# Designing a minibinder against ribonuclease VapC

The target is ribonuclease VapC from Micrococcales.

Target sequence: MTTDPLYLLDANALIALANAGHVHHHAAHRWFAHATRWATTPMTETAFLRLQSNPLVTGRQISPAAAREALGAMRGLPGHTWIPDGTSLAEPMIRCDALVGHRQVTDFHLVNLAATAGAVLATFDSGIRAALLAPDRELVSLIPV

Starting minibinder: SRLLKELKKAAKKGDKFNPKQRAAYKMALKYAKRLEDNDDGDDDSVDEDEYVLQFFLYILKPD

Predicted starting complex, target first:
Amino acid sequence: MTTDPLYLLDANALIALANAGHVHHHAAHRWFAHATRWATTPMTETAFLRLQSNPLVTGRQISPAAAREALGAMRGLPGHTWIPDGTSLAEPMIRCDALVGHRQVTDFHLVNLAATAGAVLATFDSGIRAALLAPDRELVSLIPV
Amino acid sequence: SRLLKELKKAAKKGDKFNPKQRAAYKMALKYAKRLEDNDDGDDDSVDEDEYVLQFFLYILKPD
């Protein structure tokens, strides 16, 4: 028997959950209702705070203090796990032969972090999964839209 | 206010809440109480509580 996956959410998934104007807002909530075990990490929480407080992203004036309060409240929901980040792509668990573009580096980092933590990266971005070599594609779960 | 009315409406489905929704509801009640108790001396505090309450309401409304 398998246990439920531990889903590491990327920053865009976190923003979709918190921002009604996000194109994937409703899809994120449908998916999140069934995500029994989920996780955040320093990189994606920091990105969430920066982007959620940007009115060009949210369409609202949301203070960093309000974003911090919401993040703390989200972390208090059942099933949340904090994943610290002591990883490096200099010593990866995933195959990085396919890492050829500078714009892929953050994505590969998050997939590698998920692999080391026994998690899967949850994302809307099919390009992340498509960029990985086949043995590593199971480390990415696409959130259905 | 509107958010408090939405919370009361969501509470009618409380026996069908999954564990995440039950936690979200308890937090929503906390922030709703903070909104009701807030005097007009600090509008920034009210904006934060409304934002957090709205987030938890999204969890309670599967649509």

Every structure and outcome here reflects how a computer model sees the interface, and none is a laboratory measurement.

## The binder's second and third helices

Step 1, p.Ala23Leu + p.Phe56Gln + p.Asp63Thr, is predicted to be deleterious. The substitutions fall in the binder's helix 2, helix 3 and terminal loop, respectively. Neither sequence can be placed reliably on the target, so contacts offer no explanation, and the start remains the working design.

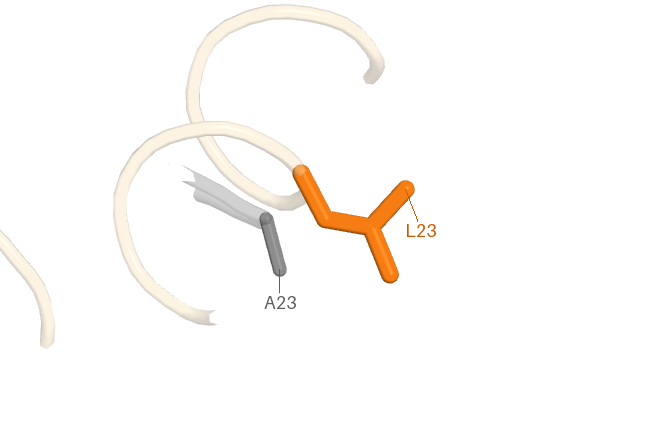
Close-up of p.Ala23Leu, with the old binder overlaid on the new pose, the old side chain gray, the new one orange, and no target residue (blue in these views) near enough to draw. Throughout, dashed lines are the polar contacts of just the one model drawn; the text counts only contacts that most of the models share.

With p.Tyr58Leu in step 2, predicted binding is essentially unchanged. The binder's placement is uncertain with either side chain at this helix 3 position, and Tyr58 stays.

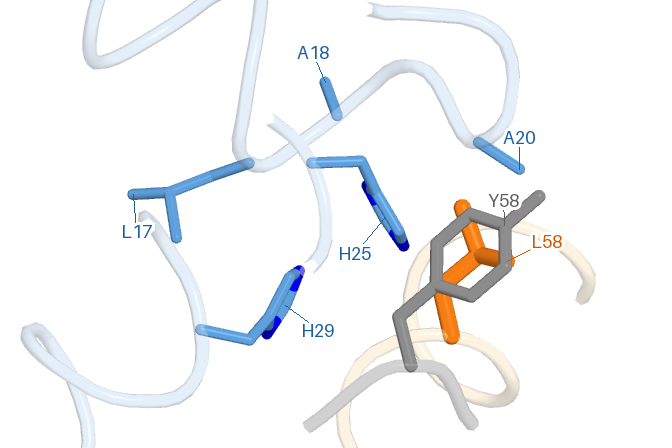
Close-up of p.Tyr58Leu with target Leu17, Ala18, Ala20, His25 and His29.

Step 3, p.Ile59Phe, is predicted to boost binding. The binder now settles into a defined position, with Phe59 on helix 3 resting against target His29, Phe32 and Leu77. A broad aromatic ring probably fills this largely nonpolar site better than branched isoleucine does. This becomes the working design.

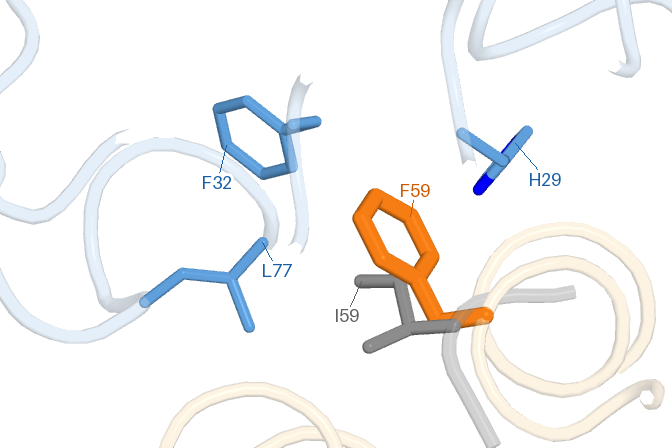
Close-up of p.Ile59Phe with target His29, Phe32 and Leu77.

Predicted binding is weaker with p.Gln54Asp in step 4. The binder's Gln54 has no lasting target contact, whereas aspartate forms a salt bridge with target Arg60, so the contacts do not explain the loss. Aspartate's low helix propensity may outweigh the new pairing. Gln54 is retained.

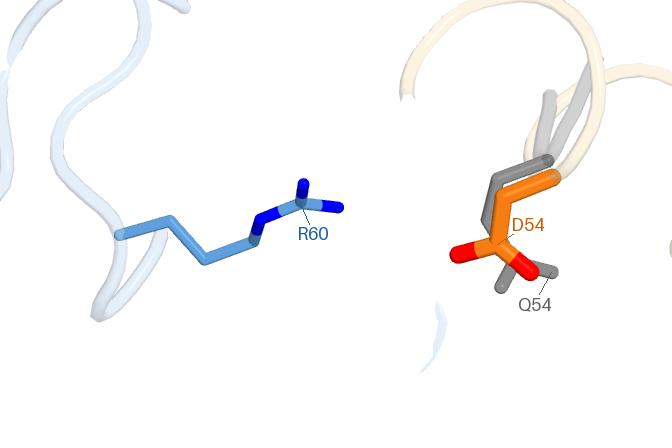
Close-up of p.Gln54Asp with target Arg60.

In step 5, p.Ala24Tyr + p.Tyr51Asn + p.Phe55Leu is predicted to be strongly deleterious, and is dropped. In the working design, Ala24 grazes target Leu77, Tyr51 hydrogen-bonds to target Gln52 and also lies against Ile62, Ala66 and Ala70, and Phe55 covers target Ala18 and Met74. The variant has no dependable placement. Losing two rings or crowding position 24 could be responsible, but the effects cannot be separated.

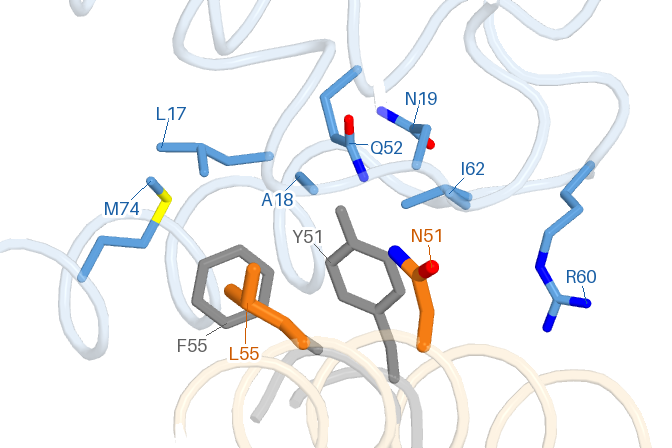
Close-up of p.Tyr51Asn + p.Phe55Leu with target residues including Ala18, Gln52, Ile62 and Met74.

Step 6, p.Met27Arg + p.Arg34His, is predicted to diminish binding sharply. On binder helix 2, Met27 sits against target Ala73 and Arg34 pairs with target Glu69; after the change, the docking is again uncertain. Putting a charge on a nonpolar patch and replacing arginine with shorter, mostly uncharged histidine are both plausible costs. Neither is kept.

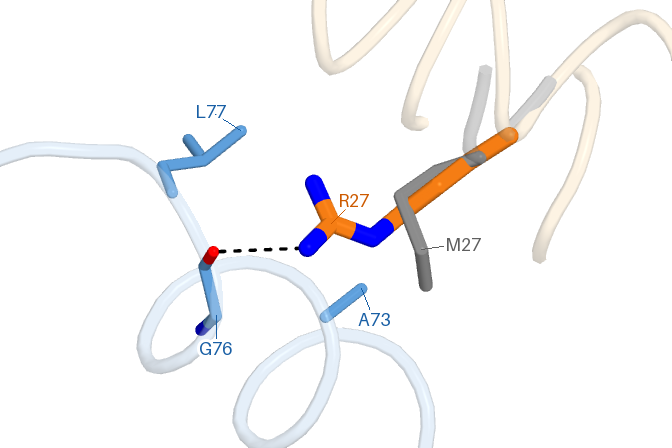
Close-up of p.Met27Arg with target Ala73, Gly76 and Leu77.

## Along the target from Ser63 to Pro78

Predicted binding is greatly improved by p.Phe56Met in step 7. The binder's Phe56 touches target Ala73 and Leu77, while methionine touches only Ala73. Elsewhere, binder Lys20 reaches target Pro78, Met27 reaches target Gly76, and Glu48 hydrogen-bonds to target Ser63, although Tyr51 loses its packing against target Gln52. The slimmer, flexible side chain may let both helices seat more closely. Met56 joins the working design.

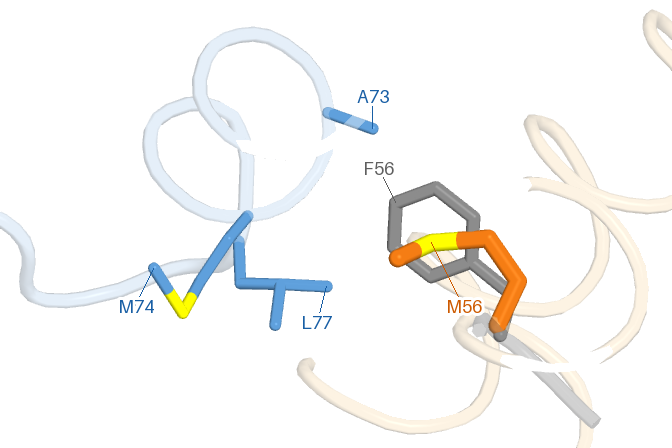
Close-up of p.Phe56Met with target Ala73, Met74 and Leu77.

Step 8, p.Ala23Ile, is predicted to be neutral. The binder's Ala23 already meets target Pro78, and isoleucine adds target Leu77. Binder Glu48 and Asp49 also come close to the like-charged target Glu69, which might offset the extra packing. Ala23 stays.

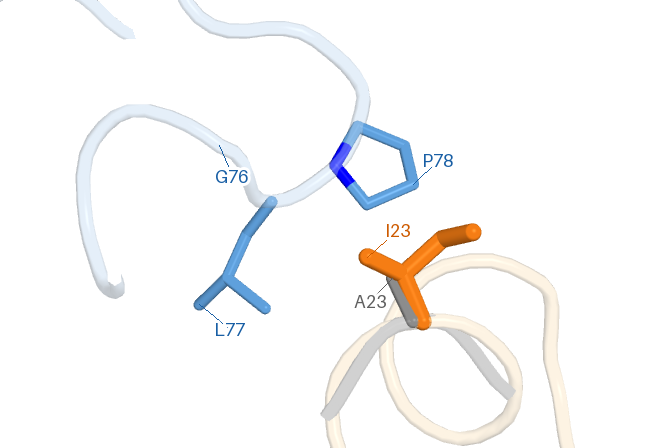
Close-up of p.Ala23Ile with target Gly76, Leu77 and Pro78.

In step 9, p.Glu48Arg + p.Gln54Glu is predicted to be beneficial, and both are carried forward. Binder position 48 gives up its hydrogen bond to target Ser63 but stays against Ala66 and gains packing and a salt bridge with Glu69. Glu54 bridges to target Arg60. Binder Tyr51 regains its packing on target Gln52, though Asp49 now sits near target Glu69.

Both new charges complement the target, but neither can be credited alone. Asp54 made the same bridge in step 4 and fared worse, so either glutamate's extra length and helix preference matter, or Arg48 supplies the gain.

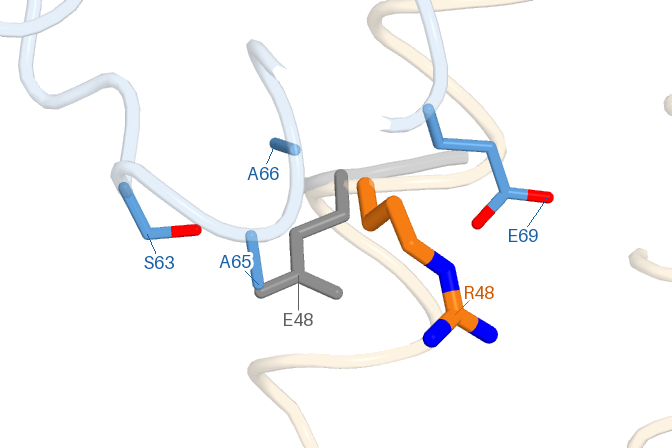
Close-up of p.Glu48Arg with target Ser63, Ala65, Ala66 and Glu69.

## The target-facing side of binder helix 3

Predicted binding is stronger with step 10, p.Lys9Glu + p.Tyr58Leu + p.Leu60Ile. Binder positions 9, in helix 1, and 60 make no persistent target contact before or after. Leu58 keeps tyrosine's contacts with target Ala18 and His25 but leaves Ala20 and His29. Binder Phe59 now reaches target Leu17, Phe55 reaches target Phe48, and Pro19 reaches target Pro78, while Tyr51 again loses packing on target Gln52.

The smaller leucine may let its neighbors settle deeper. It was neutral alone in step 2, when placement was uncertain, and its share here is unknown. All three enter the working design.

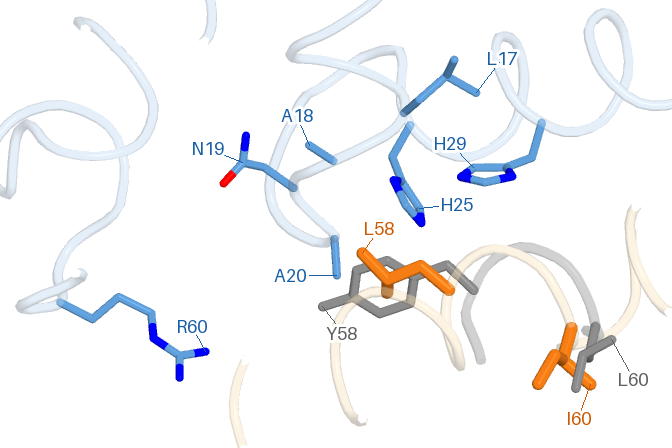
Close-up of p.Tyr58Leu + p.Leu60Ile with target residues including Ala18, His25, His29 and Arg60.

Step 11, p.Val52Thr, leaves predicted binding about the same. Both similarly shaped side chains lie against target Glu69, and binder Arg48 picks up target Ala65. The position seems to tolerate a hydroxyl without profiting from it, and Val52 remains.

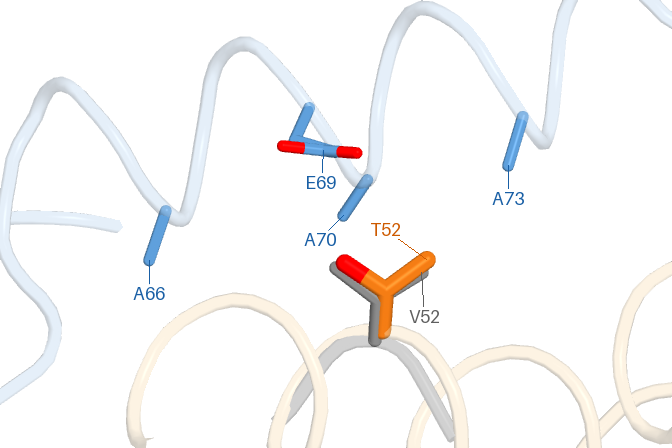
Close-up of p.Val52Thr with target Ala66, Glu69, Ala70 and Ala73.

Step 12, p.Phe59Arg, is predicted to be severely deleterious. The binder's Phe59 nestles among target Leu17, His29, Phe32, Met74 and Leu77, and with arginine no reliable docking remains. Burying a charge in this mostly hydrophobic pocket is the likely penalty. The ring stays.

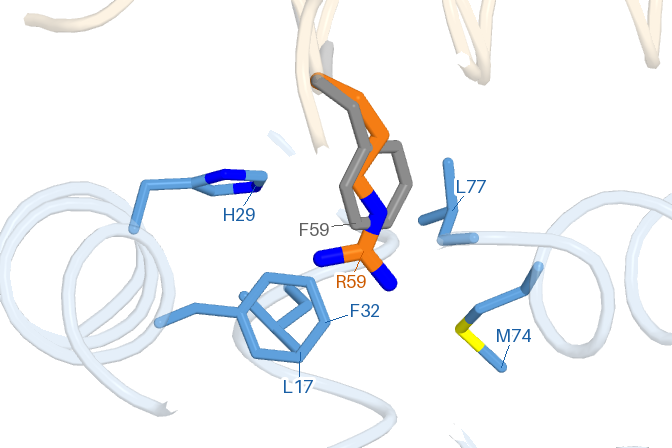
Close-up of p.Phe59Arg, overlaid on the earlier design's pose, with target Leu17, His29, Phe32, Met74 and Leu77.

## Polar and nonpolar positions across both helices

Predicted binding is much reduced by p.Lys20Trp + p.Tyr31Asp in step 13, so neither is adopted. The binder's Lys20 hydrogen-bonds to the backbone of target Phe32 and Ala35 and lies along Phe32 and Pro78; tryptophan keeps only Pro78. Binder Tyr31 packs against and hydrogen-bonds to target Glu69, whereas aspartate holds no contact and brings a like charge.

The binder's Arg34 also loses its bridge to Glu69 and Pro19 leaves target Pro78, although Arg48 gains target Ala65. Helix 2 appears to loosen at both ends.

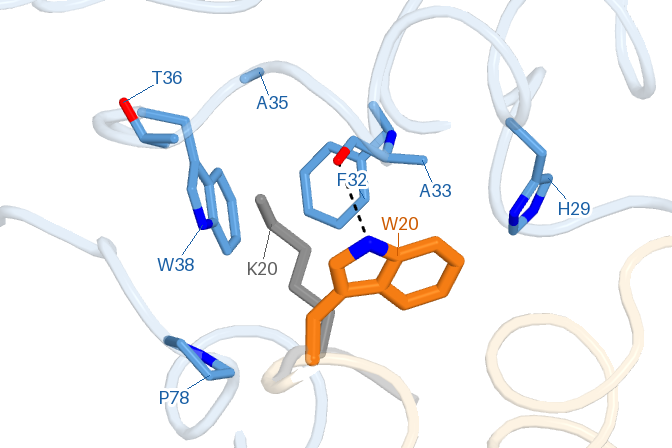
Close-up of p.Lys20Trp with target residues including Phe32, Ala35, Trp38 and Pro78.

Step 14, p.Lys20Val + p.Tyr51Glu, is predicted to diminish binding and is set aside. Valine retains target Phe32 but cannot make lysine's backbone hydrogen bonds, and both it and binder Pro19 miss target Pro78. Glu51 keeps target Ile62 and Ala66 but trades the Gln52 hydrogen bond and Ala70 contact for a salt bridge with Arg60. That bridge apparently does not repay the combined losses.

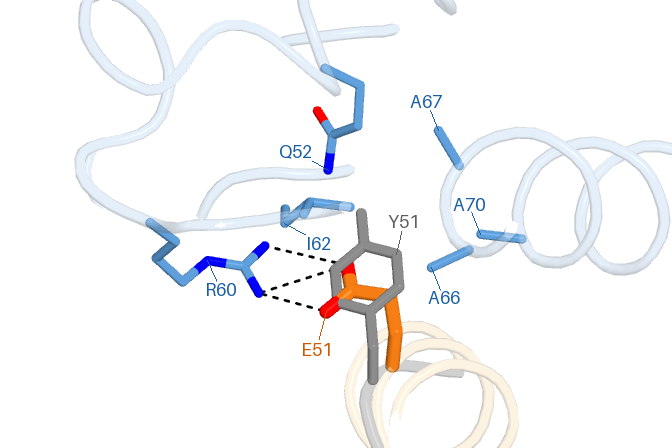
Close-up of p.Tyr51Glu with target residues including Gln52, Arg60, Ile62, Ala66 and Ala70.

With p.Tyr31Gln + p.Arg48Ile + p.Phe59Leu in step 15, predicted binding is far weaker. Gln31 loses hold of target Glu69, while Ile48 still touches target Ala66 and Glu69 but cannot form a salt bridge. Leu59 only brushes target Leu17, His29 and Leu77, and binder Phe55 leaves target Phe48. Binder Asp49 moves away from Glu69, but that relief seems small beside the weakening of both the polar cluster and the pocket. The working design stands.

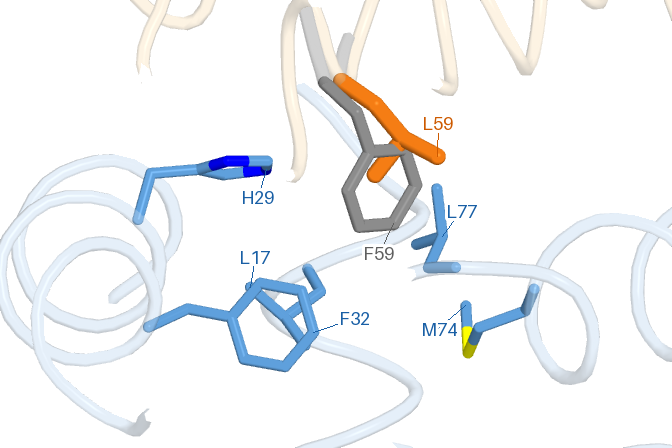
Close-up of p.Phe59Leu with target Leu17, His29, Phe32, Met74 and Leu77.

Step 16, p.Glu54Tyr + p.Phe59Met, is predicted to be highly deleterious. Tyr54 rests on target Arg60 without the charge pairing. Met59 keeps target Leu17, His29 and Leu77 but misses Phe32 and Met74, and binder Phe55 again leaves target Phe48. An underfilled pocket would fit the other results at position 59, though the lost bridge may contribute. Both are discarded.

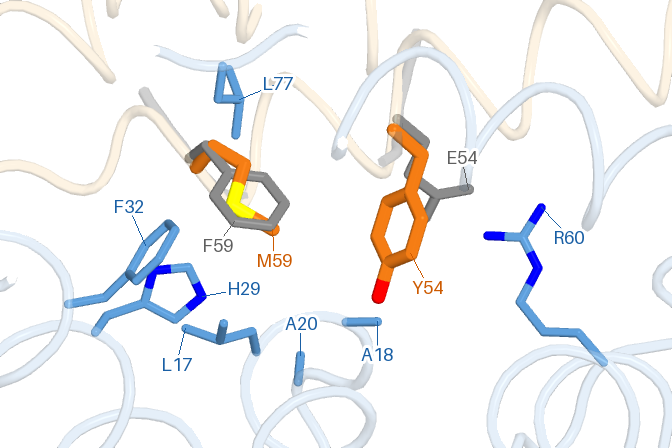
Close-up of p.Phe59Met + p.Glu54Tyr with target residues including Leu17, His29, Phe32, Arg60 and Leu77.

Predicted binding is practically unchanged by p.Phe55Val in step 17. Of phenylalanine's target partners Ala18, Phe48, Ala70 and Met74, valine keeps only Met74. Binder Met56 gains Met74, while Pro19 and Met27 lose target Pro78 and Gly76, respectively. The contacts do not explain this tolerance, which hints that the loss in step 5 owed more to positions 24 or 51. Phe55 is retained.

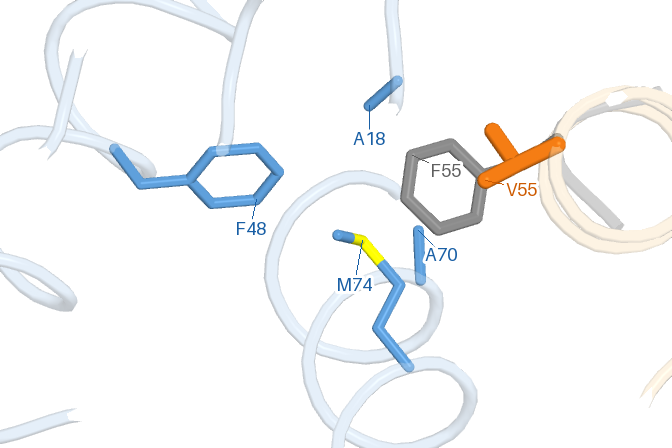
Close-up of p.Phe55Val with target Ala18, Phe48, Ala70 and Met74.

Step 18, p.Ala32Leu, is predicted to be neutral. Neither side chain at this binder helix 2 position stays in touch with the target, which probably explains the indifference. Ala32 stays.

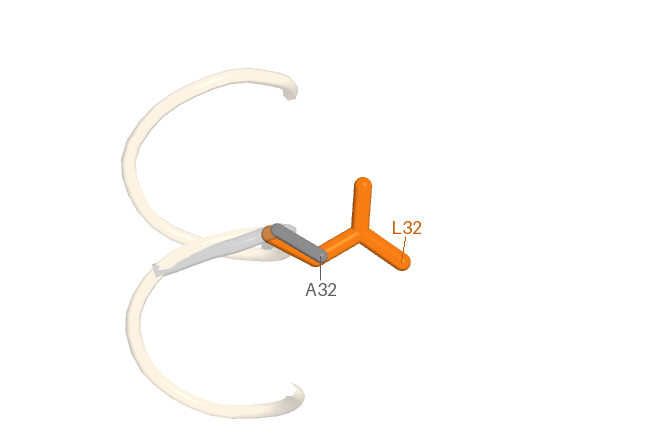
Close-up of p.Ala32Leu, with no target residue near enough to draw.

## What VapC wants from a binder

The best design overall comes from step 10 and carries p.Lys9Glu + p.Glu48Arg + p.Gln54Glu + p.Phe56Met + p.Tyr58Leu + p.Ile59Phe + p.Leu60Ile. Its interface is modelled with confidence, and its predicted binding is far stronger than the start's.

Final sequence: SRLLKELKEAAKKGDKFNPKQRAAYKMALKYAKRLEDNDDGDDDSVDRDEYVLEFMLLFIKPD

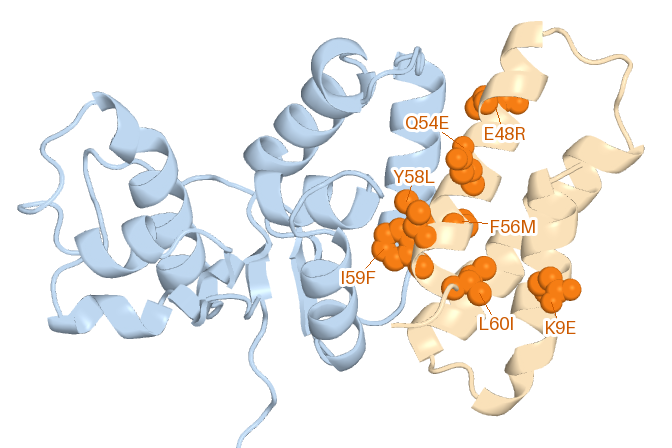
The whole final complex, with the target pale blue, the binder pale orange and side chains that differ from the start as orange spheres.

The predictions most clearly favor phenylalanine at binder position 59, in the pocket formed by target Leu17, His29, Phe32, Met74 and Leu77, and flexible methionine over phenylalanine at 56, beside target Ala73. Nonpolar Met27 and Leu58 flank this core, while positions 23, 32, 52 and 55 tolerate the alternatives tried alone.

On evidence from combined substitutions, the predictions also favor binder Tyr31, Arg34 and Arg48 around target Glu69, Glu54 opposite target Arg60, Tyr51 spanning target Gln52 to Ala70, and Lys20 reaching the backbone of target Phe32 and Ala35. They argue against a charged or smaller side chain at 59, aspartate at 54, and removing Glu69's partners. An added salt bridge or hydrophobic contact does not by itself ensure stronger predicted binding.